# Minibinder variants against bacterial small ribosomal subunit protein uS9

Target, uS9: MEAVGRRKTSIARVRLFAGKTTTVSINEKPLAKYFPTKELQDIVVEPLKELKLSEHFGISVKVKGGGAHSQAEAIRHGLARTLVAYDITWRKSLKHAGFLKRDPRAKERRKFGLKKARKAPQWSKR

Starting binder: DYYDPDERVYILVRVYLEGEQIIVEALVVIPPADEEEPNPEAQRWMREFIEESIEIAARQAAAAQ

Predicted structure:
């Protein structure tokens, strides 16, 4: 049997591309429709607000698993990662804001990442 | 380095062109705190992401010839 309460894995696929206006679509719904509370909406877009960019991006997300807050955090993390991949100069700001970390105050920052630390898939090697 | 190894998060990132537009995609899997492996659904998303990335690379390599 699985452990109590640990089935809440959050999975987010974030797609980012340049656009005429900044838009966020989650599971084919507008951000406000998918996450009705302002708190959750803010979590999702925090990386964009942190950078205060003049550029506009289309953002399309597929998300599953976990609760609404966990999903929003996974999306925030993925968005931060796509922004860093788009322009590396943003990495410092996003890291200082904590968007490249799961939880800076967690009881344990690092479990050994043997199977979880895939840092060089065939696409992007070290 | 572009990632923080202190996080218990699975991250896959790909960058490619679709026409003249740059597309960046990231797959993020956040397991529960004591999860040893991603669940089967998460493993499927990761596998599909990898397979798609291979297909994209092959398509772009063919177009460059």

All structures and outcomes here come from computing and scoring modelled interfaces, and none is measured.

## The binder's loops and helix

The first variant, p.Tyr2Phe, removes a hydroxyl from a residue in the binder's N-terminal loop that has no stable target contact. It is predicted to be neutral, and the starting binder remains the working design. Phe2 is equally unengaged, so the hydroxyl probably matters little.

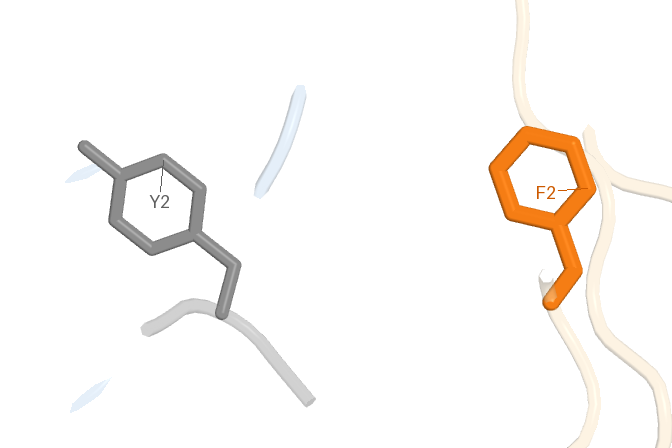
Overlay for p.Tyr2Phe, with the old side chain gray and the new one orange; target residues, blue in other close-ups, are too distant to appear. Only one of the repeated predictions is pictured each time, with dashes for its possible hydrogen bonds; the discussion ignores those that don't recur across predictions.

In the same loop, p.Tyr3Asp and p.Pro5Glu replace a tyrosine resting on target Lys119 and a proline with no regular partner. The pair scores as neutral and is not kept. The pose shifts, Asp3 holds no contact, and Glu5 only grazes target Lys107, suggesting that the tyrosine's contact is dispensable.

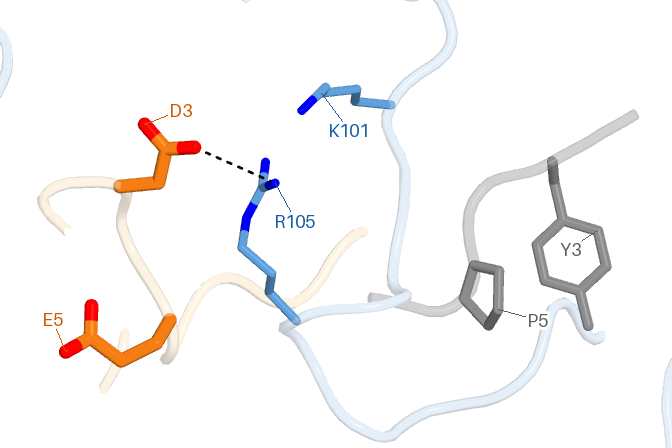
Overlay for p.Tyr3Asp and p.Pro5Glu, with target Lys101 and Arg105.

The mutation p.Glu35Asn removes a charge from the loop after the binder's second strand, at a site free of lasting target contacts. The computed effect is neutral, so Glu35 stays. Asn35 also finds no partner, although binder Ala26 now meets target Gly78.

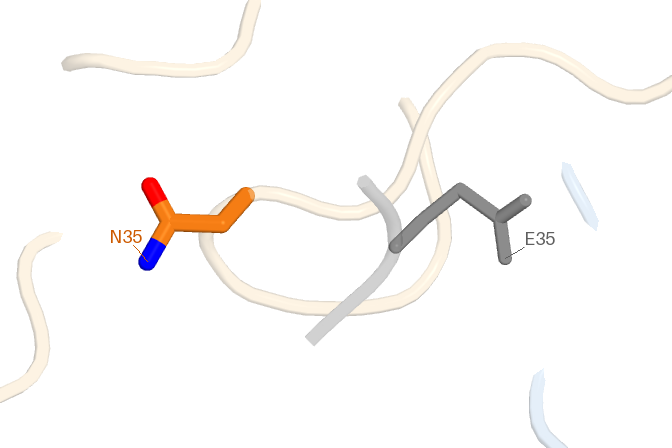
Overlay for p.Glu35Asn, with no target residue near enough to draw.

In the binder's helix, p.Ile50Glu puts an acid in place of a hydrophobic residue that makes no consistent target contact. It is predicted to be beneficial and enters the working design. The pose shifts, but Glu50 has no stable partner either, so direct contacts do not explain the gain.

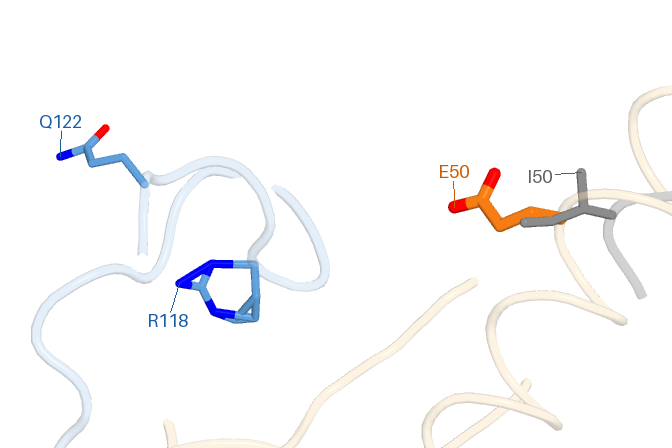
The p.Ile50Glu site, with target Arg118 and Gln122.

## The strands and their surroundings

On the binder's first strand, p.Arg8Lys exchanges one basic residue for another; in the current pose, Arg8 has no persistent target contact. The variant is neutral by the score and is set aside. Lys8 is likewise unengaged, and the shifted pose brings binder Asp4 near the like-charged target Asp103 at no evident net cost.

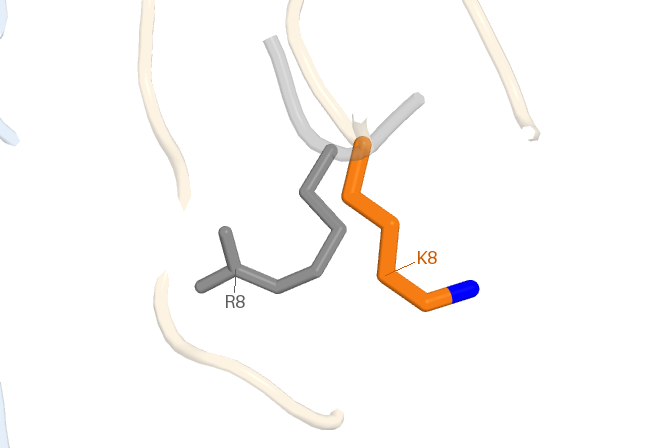
Overlay for p.Arg8Lys, with no target residue within drawing range.

The next variant combines p.Tyr3Phe with p.Val28Trp. Binder Tyr3 currently lies against target Gly113 and Leu114, while Val28, on the second strand, shares a backbone hydrogen bond with target Ala12 and touches target His77. The combination is predicted to be deleterious and is dropped. In a shifted pose, Phe3 meets target Lys101, and Trp28 keeps the backbone bond while contacting target Ala74, His77 and Arg81. The indole may be too bulky beside this target helix, though the two mutations' effects are not separated.

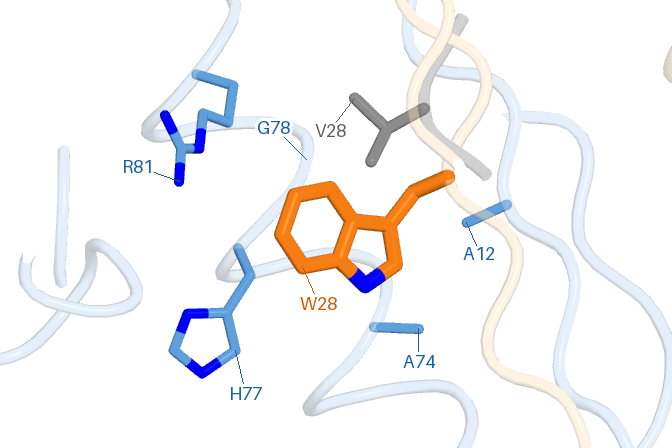
The p.Val28Trp site, with target Ala12, Ala74, His77, Gly78 and Arg81.

Another pair, p.Glu18Tyr and p.Glu36Pro, replaces a first-strand glutamate salt-bridged to target Arg15 and a loop glutamate with no regular target contact. The variant is superior by the score, and both mutations are carried forward. Neither new residue engages the target steadily, while binder Trp45 gains a contact with target Val63. Proline might stiffen the loop, but neither mutation can be credited alone.

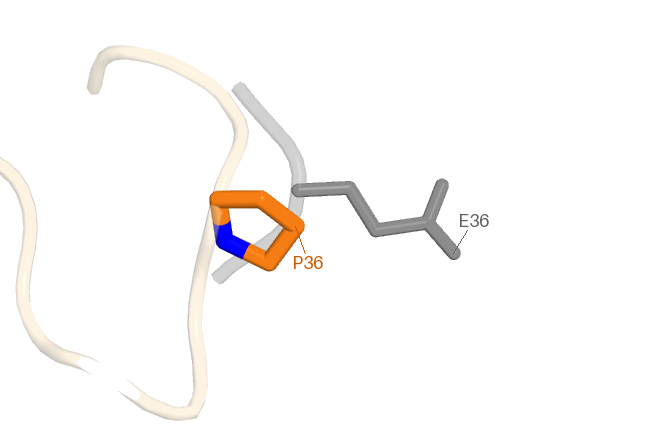
Overlay for p.Glu36Pro, with no target residue close enough to show.

On the binder's helix, p.Glu52Thr removes the acid that pairs with Arg13 on the target's strand. The prediction is neutral, and the working design is unchanged. Thr52 has no partner; as the pose shifts, binder Trp45 leaves target Arg13 and Val63, and binder Arg14 moves away from target Arg13. Reduced repulsion between the arginines may offset the losses.

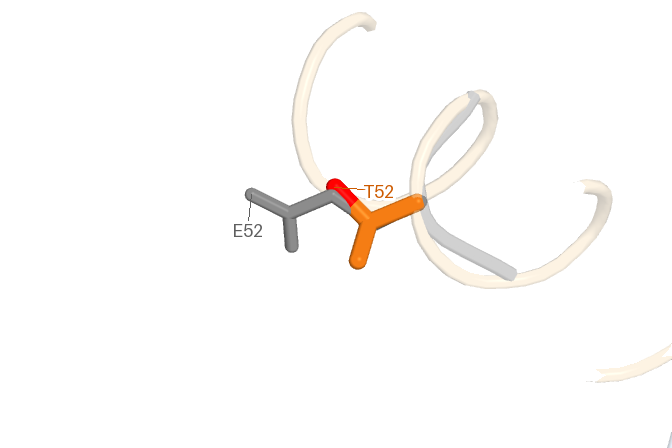
Overlay for p.Glu52Thr, with the target too distant to draw.

The mutation p.Ala26Phe enlarges a second-strand residue whose only steady contact is a backbone hydrogen bond to target Val14. It is computed to be strongly unfavorable and is discarded. Phe26 keeps that bond and presses against target Gly78, Arg81 and Thr82, while binder Asp34 loses its salt bridge to target Arg7 and binder Trp45 loses target Arg13. The ring probably crowds a space better suited to a methyl group.

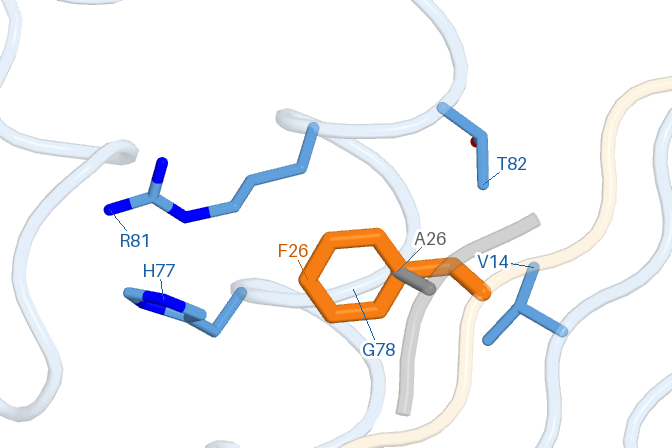
The p.Ala26Phe site, with target Val14, His77, Gly78, Arg81 and Thr82.

Along the same strand, p.Ile23Met and p.Val28Ala alter an isoleucine lying on target Arg15 and Phe17 and the valine beside target His77. This variant is inferior by the score and is not retained. Met23 keeps both partners, whereas Ala28 keeps its backbone bond but no longer reaches His77. The pose shifts, and binder residues 7 to 9 release target Arg102. Lost packing at position 28 is a plausible cause, though Met23 may contribute.

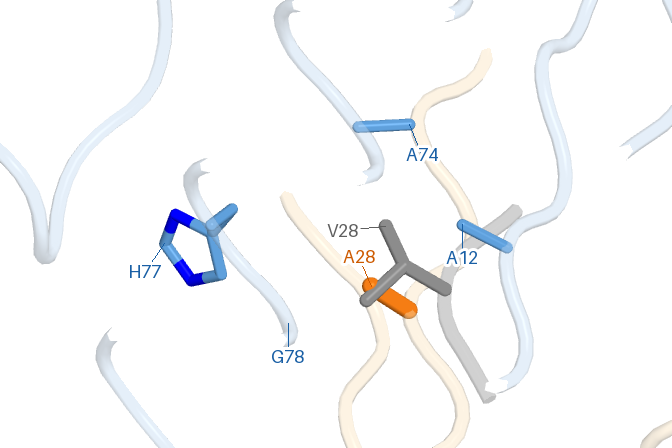
The p.Val28Ala site, with target Ala12, Ala74, His77 and Gly78.

On the first strand, p.Val9Asp places a charge where valine rests against target Arg102. It is predicted to be deleterious, so Val9 stays. Asp9 only brushes target Asp103, and in the altered pose binder Glu7 and Arg8 lose their hydrogen bonds to target Arg102. Trading nonpolar packing for a carboxylate near another acid is the likely cost.

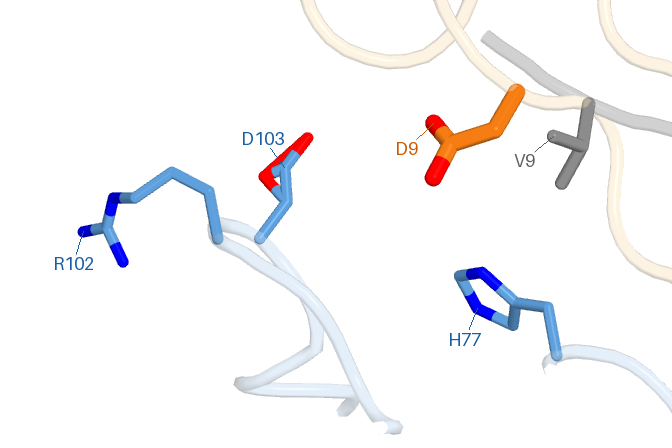
The p.Val9Asp site, with target His77, Arg102 and Asp103.

With p.Glu52Leu, a hydrophobic residue replaces the helix glutamate that bridges to target Arg13. The result is computed to be neutral, and the mutation is not adopted. Leu52 makes no lasting contact, and the shifted pose again separates binder Arg14 and Trp45 from target Arg13. Together with the threonine variant, this suggests that the salt bridge is optional.

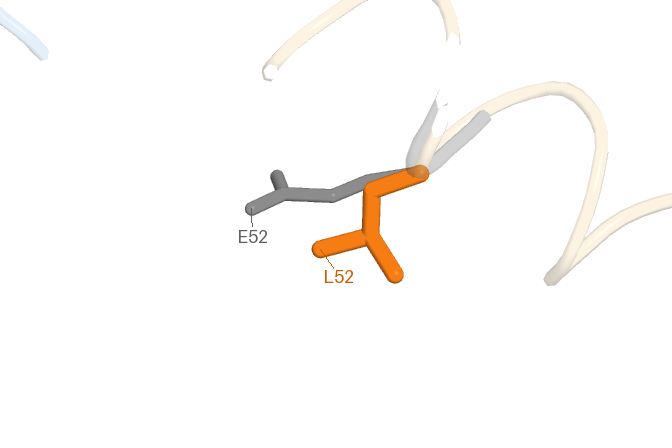
Overlay for p.Glu52Leu, with no target residue in drawing range.

The single mutation p.Val28Met lengthens the binder side chain that touches target His77. It is computed to be unfavorable, and valine is retained. Met28 preserves the backbone bond and the His77 contact and adds target Gly78. Elsewhere, binder Glu25 gains a salt bridge to target Arg13, while binder Asp34 loses one to target Arg7. Compact, β-branched valine probably suits both the strand and the available space better than a long, flexible chain.

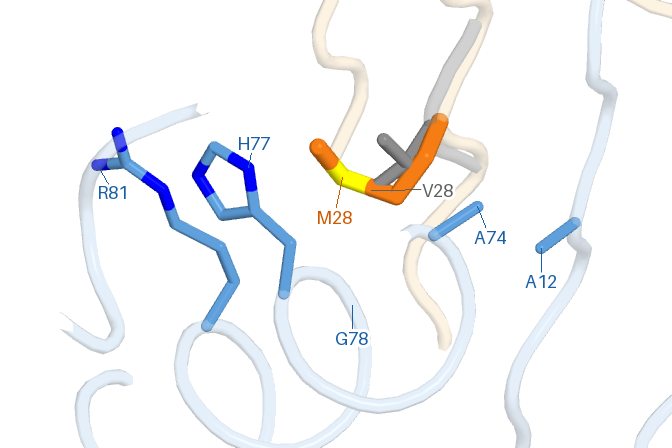
The p.Val28Met site, with target Ala12, Ala74, His77, Gly78 and Arg81.

## The second strand and the loops

Near the end of the second strand, p.Pro31Met replaces a proline whose backbone hydrogen-bonds to target Arg102. It is predicted to be beneficial and joins the working design. Met31 lies against target Thr9, and the pose shifts so that binder Ile11 reaches target His77 while binder Glu7 and Arg8 let go of target Arg102. The new packing, or a less constrained backbone, may outweigh the lost bonds.

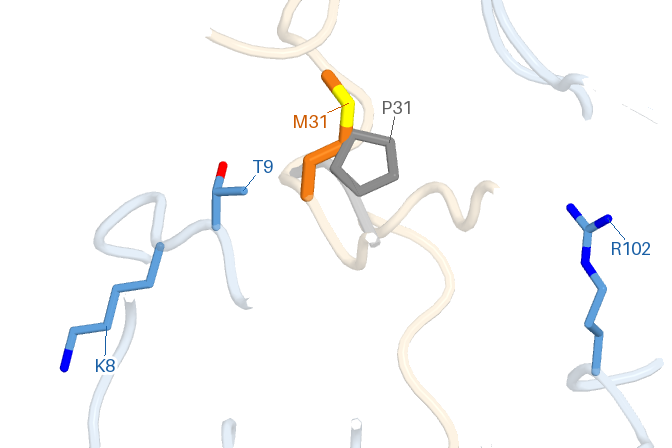
The p.Pro31Met site, with target Lys8, Thr9 and Arg102.

On this background, p.Val28Ala shortens the side chain against target His77, and p.Glu37Tyr changes a loop residue with no stable target contact. The pair is predicted to be strongly deleterious and is dropped. Ala28 again keeps only its backbone bond, and Tyr37 finds no partner. The pose moves, separating binder Pro32 from target Arg7 and ending the packing of binder Glu41 against target Lys64. A second setback involving Ala28 suggests that alanine underfills the site, although neither variant isolates it.

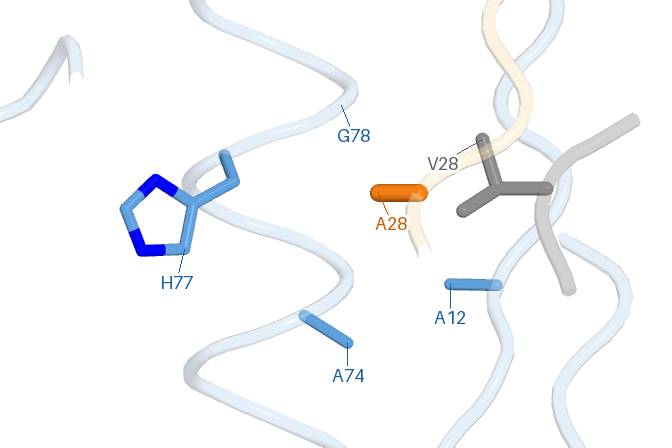
The p.Val28Ala site in this variant, with target Ala12, Ala74, His77 and Gly78.

In the N-terminal loop, p.Tyr2Asp replaces a ring that now rests on target Glu73. The variant is neutral by the score and is not kept. Asp2 forms a backbone hydrogen bond with target Arg102, and binder Val13 and Val15 pair with the backbone of target Phe112 and Leu114, respectively. The contacts do not explain why these added bonds bring no net gain.

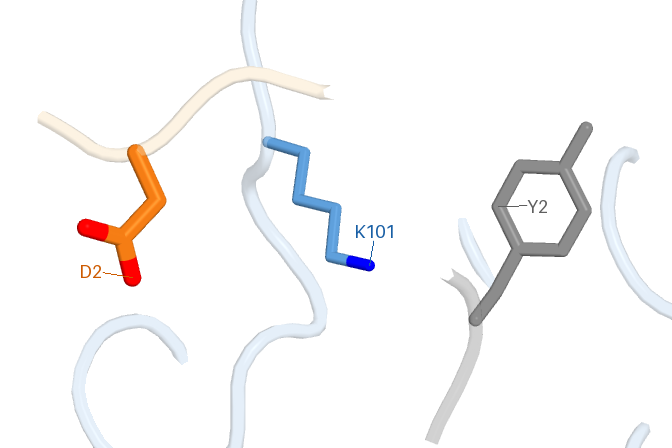
Overlay for p.Tyr2Asp, with target Lys101.

## The interface as a whole

The best design carries p.Glu18Tyr, p.Pro31Met, p.Glu36Pro and p.Ile50Glu. It is far superior to the starting binder by the score, and its interface is predicted with confidence.

Final binder: DYYDPDERVYILVRVYLYGEQIIVEALVVIMPADEPEPNPEAQRWMREFEEESIEIAARQAAAAQ

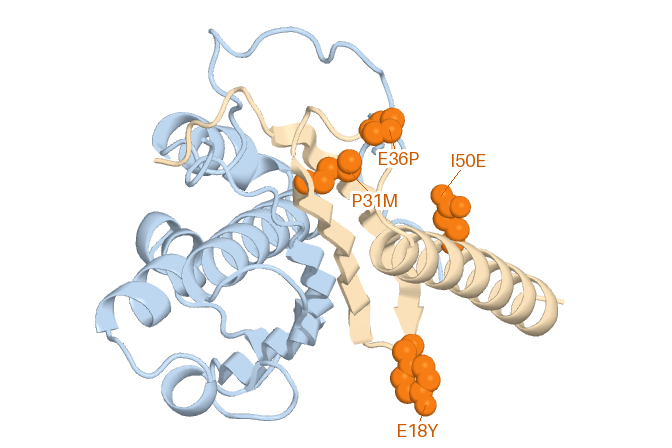
The final complex, with the target pale blue, the binder pale orange and the side chains that differ from the start as orange spheres.

The predictions favor a binder strand that extends the target's sheet, with binder Val24, Ala26, Val28 and Ile30 bonding to the backbone of target Leu16, Val14, Ala12 and Ser10, respectively. Size appears critical on the side facing the target helix: position 26 favors a small residue, and position 28 a compact, branched one such as valine. Hydrophobic binder residues flank them, with Ile22 and Val24 on target Tyr86, Ile23 on target Phe17, and Ile30 on target Ala74. At position 31, methionine against target Thr9 is favored over proline.

In the modelled binder helix, aromatic Trp45 and Phe49 cover target Arg13, with Trp45 also spanning target Ile11 and Lys62 to Lys64. Binder acids Glu25 and Glu41 pair with target Arg15 and Lys64, respectively. No variant tests these four binder residues, whereas the salt bridge from binder Glu52 appears dispensable.

The predictions argue against a bulky ring at binder position 26, an acid at position 9, and methionine at position 28, where tryptophan and alanine are also suspect. They favor side chains that fit the paired strand over those that simply touch more of the target.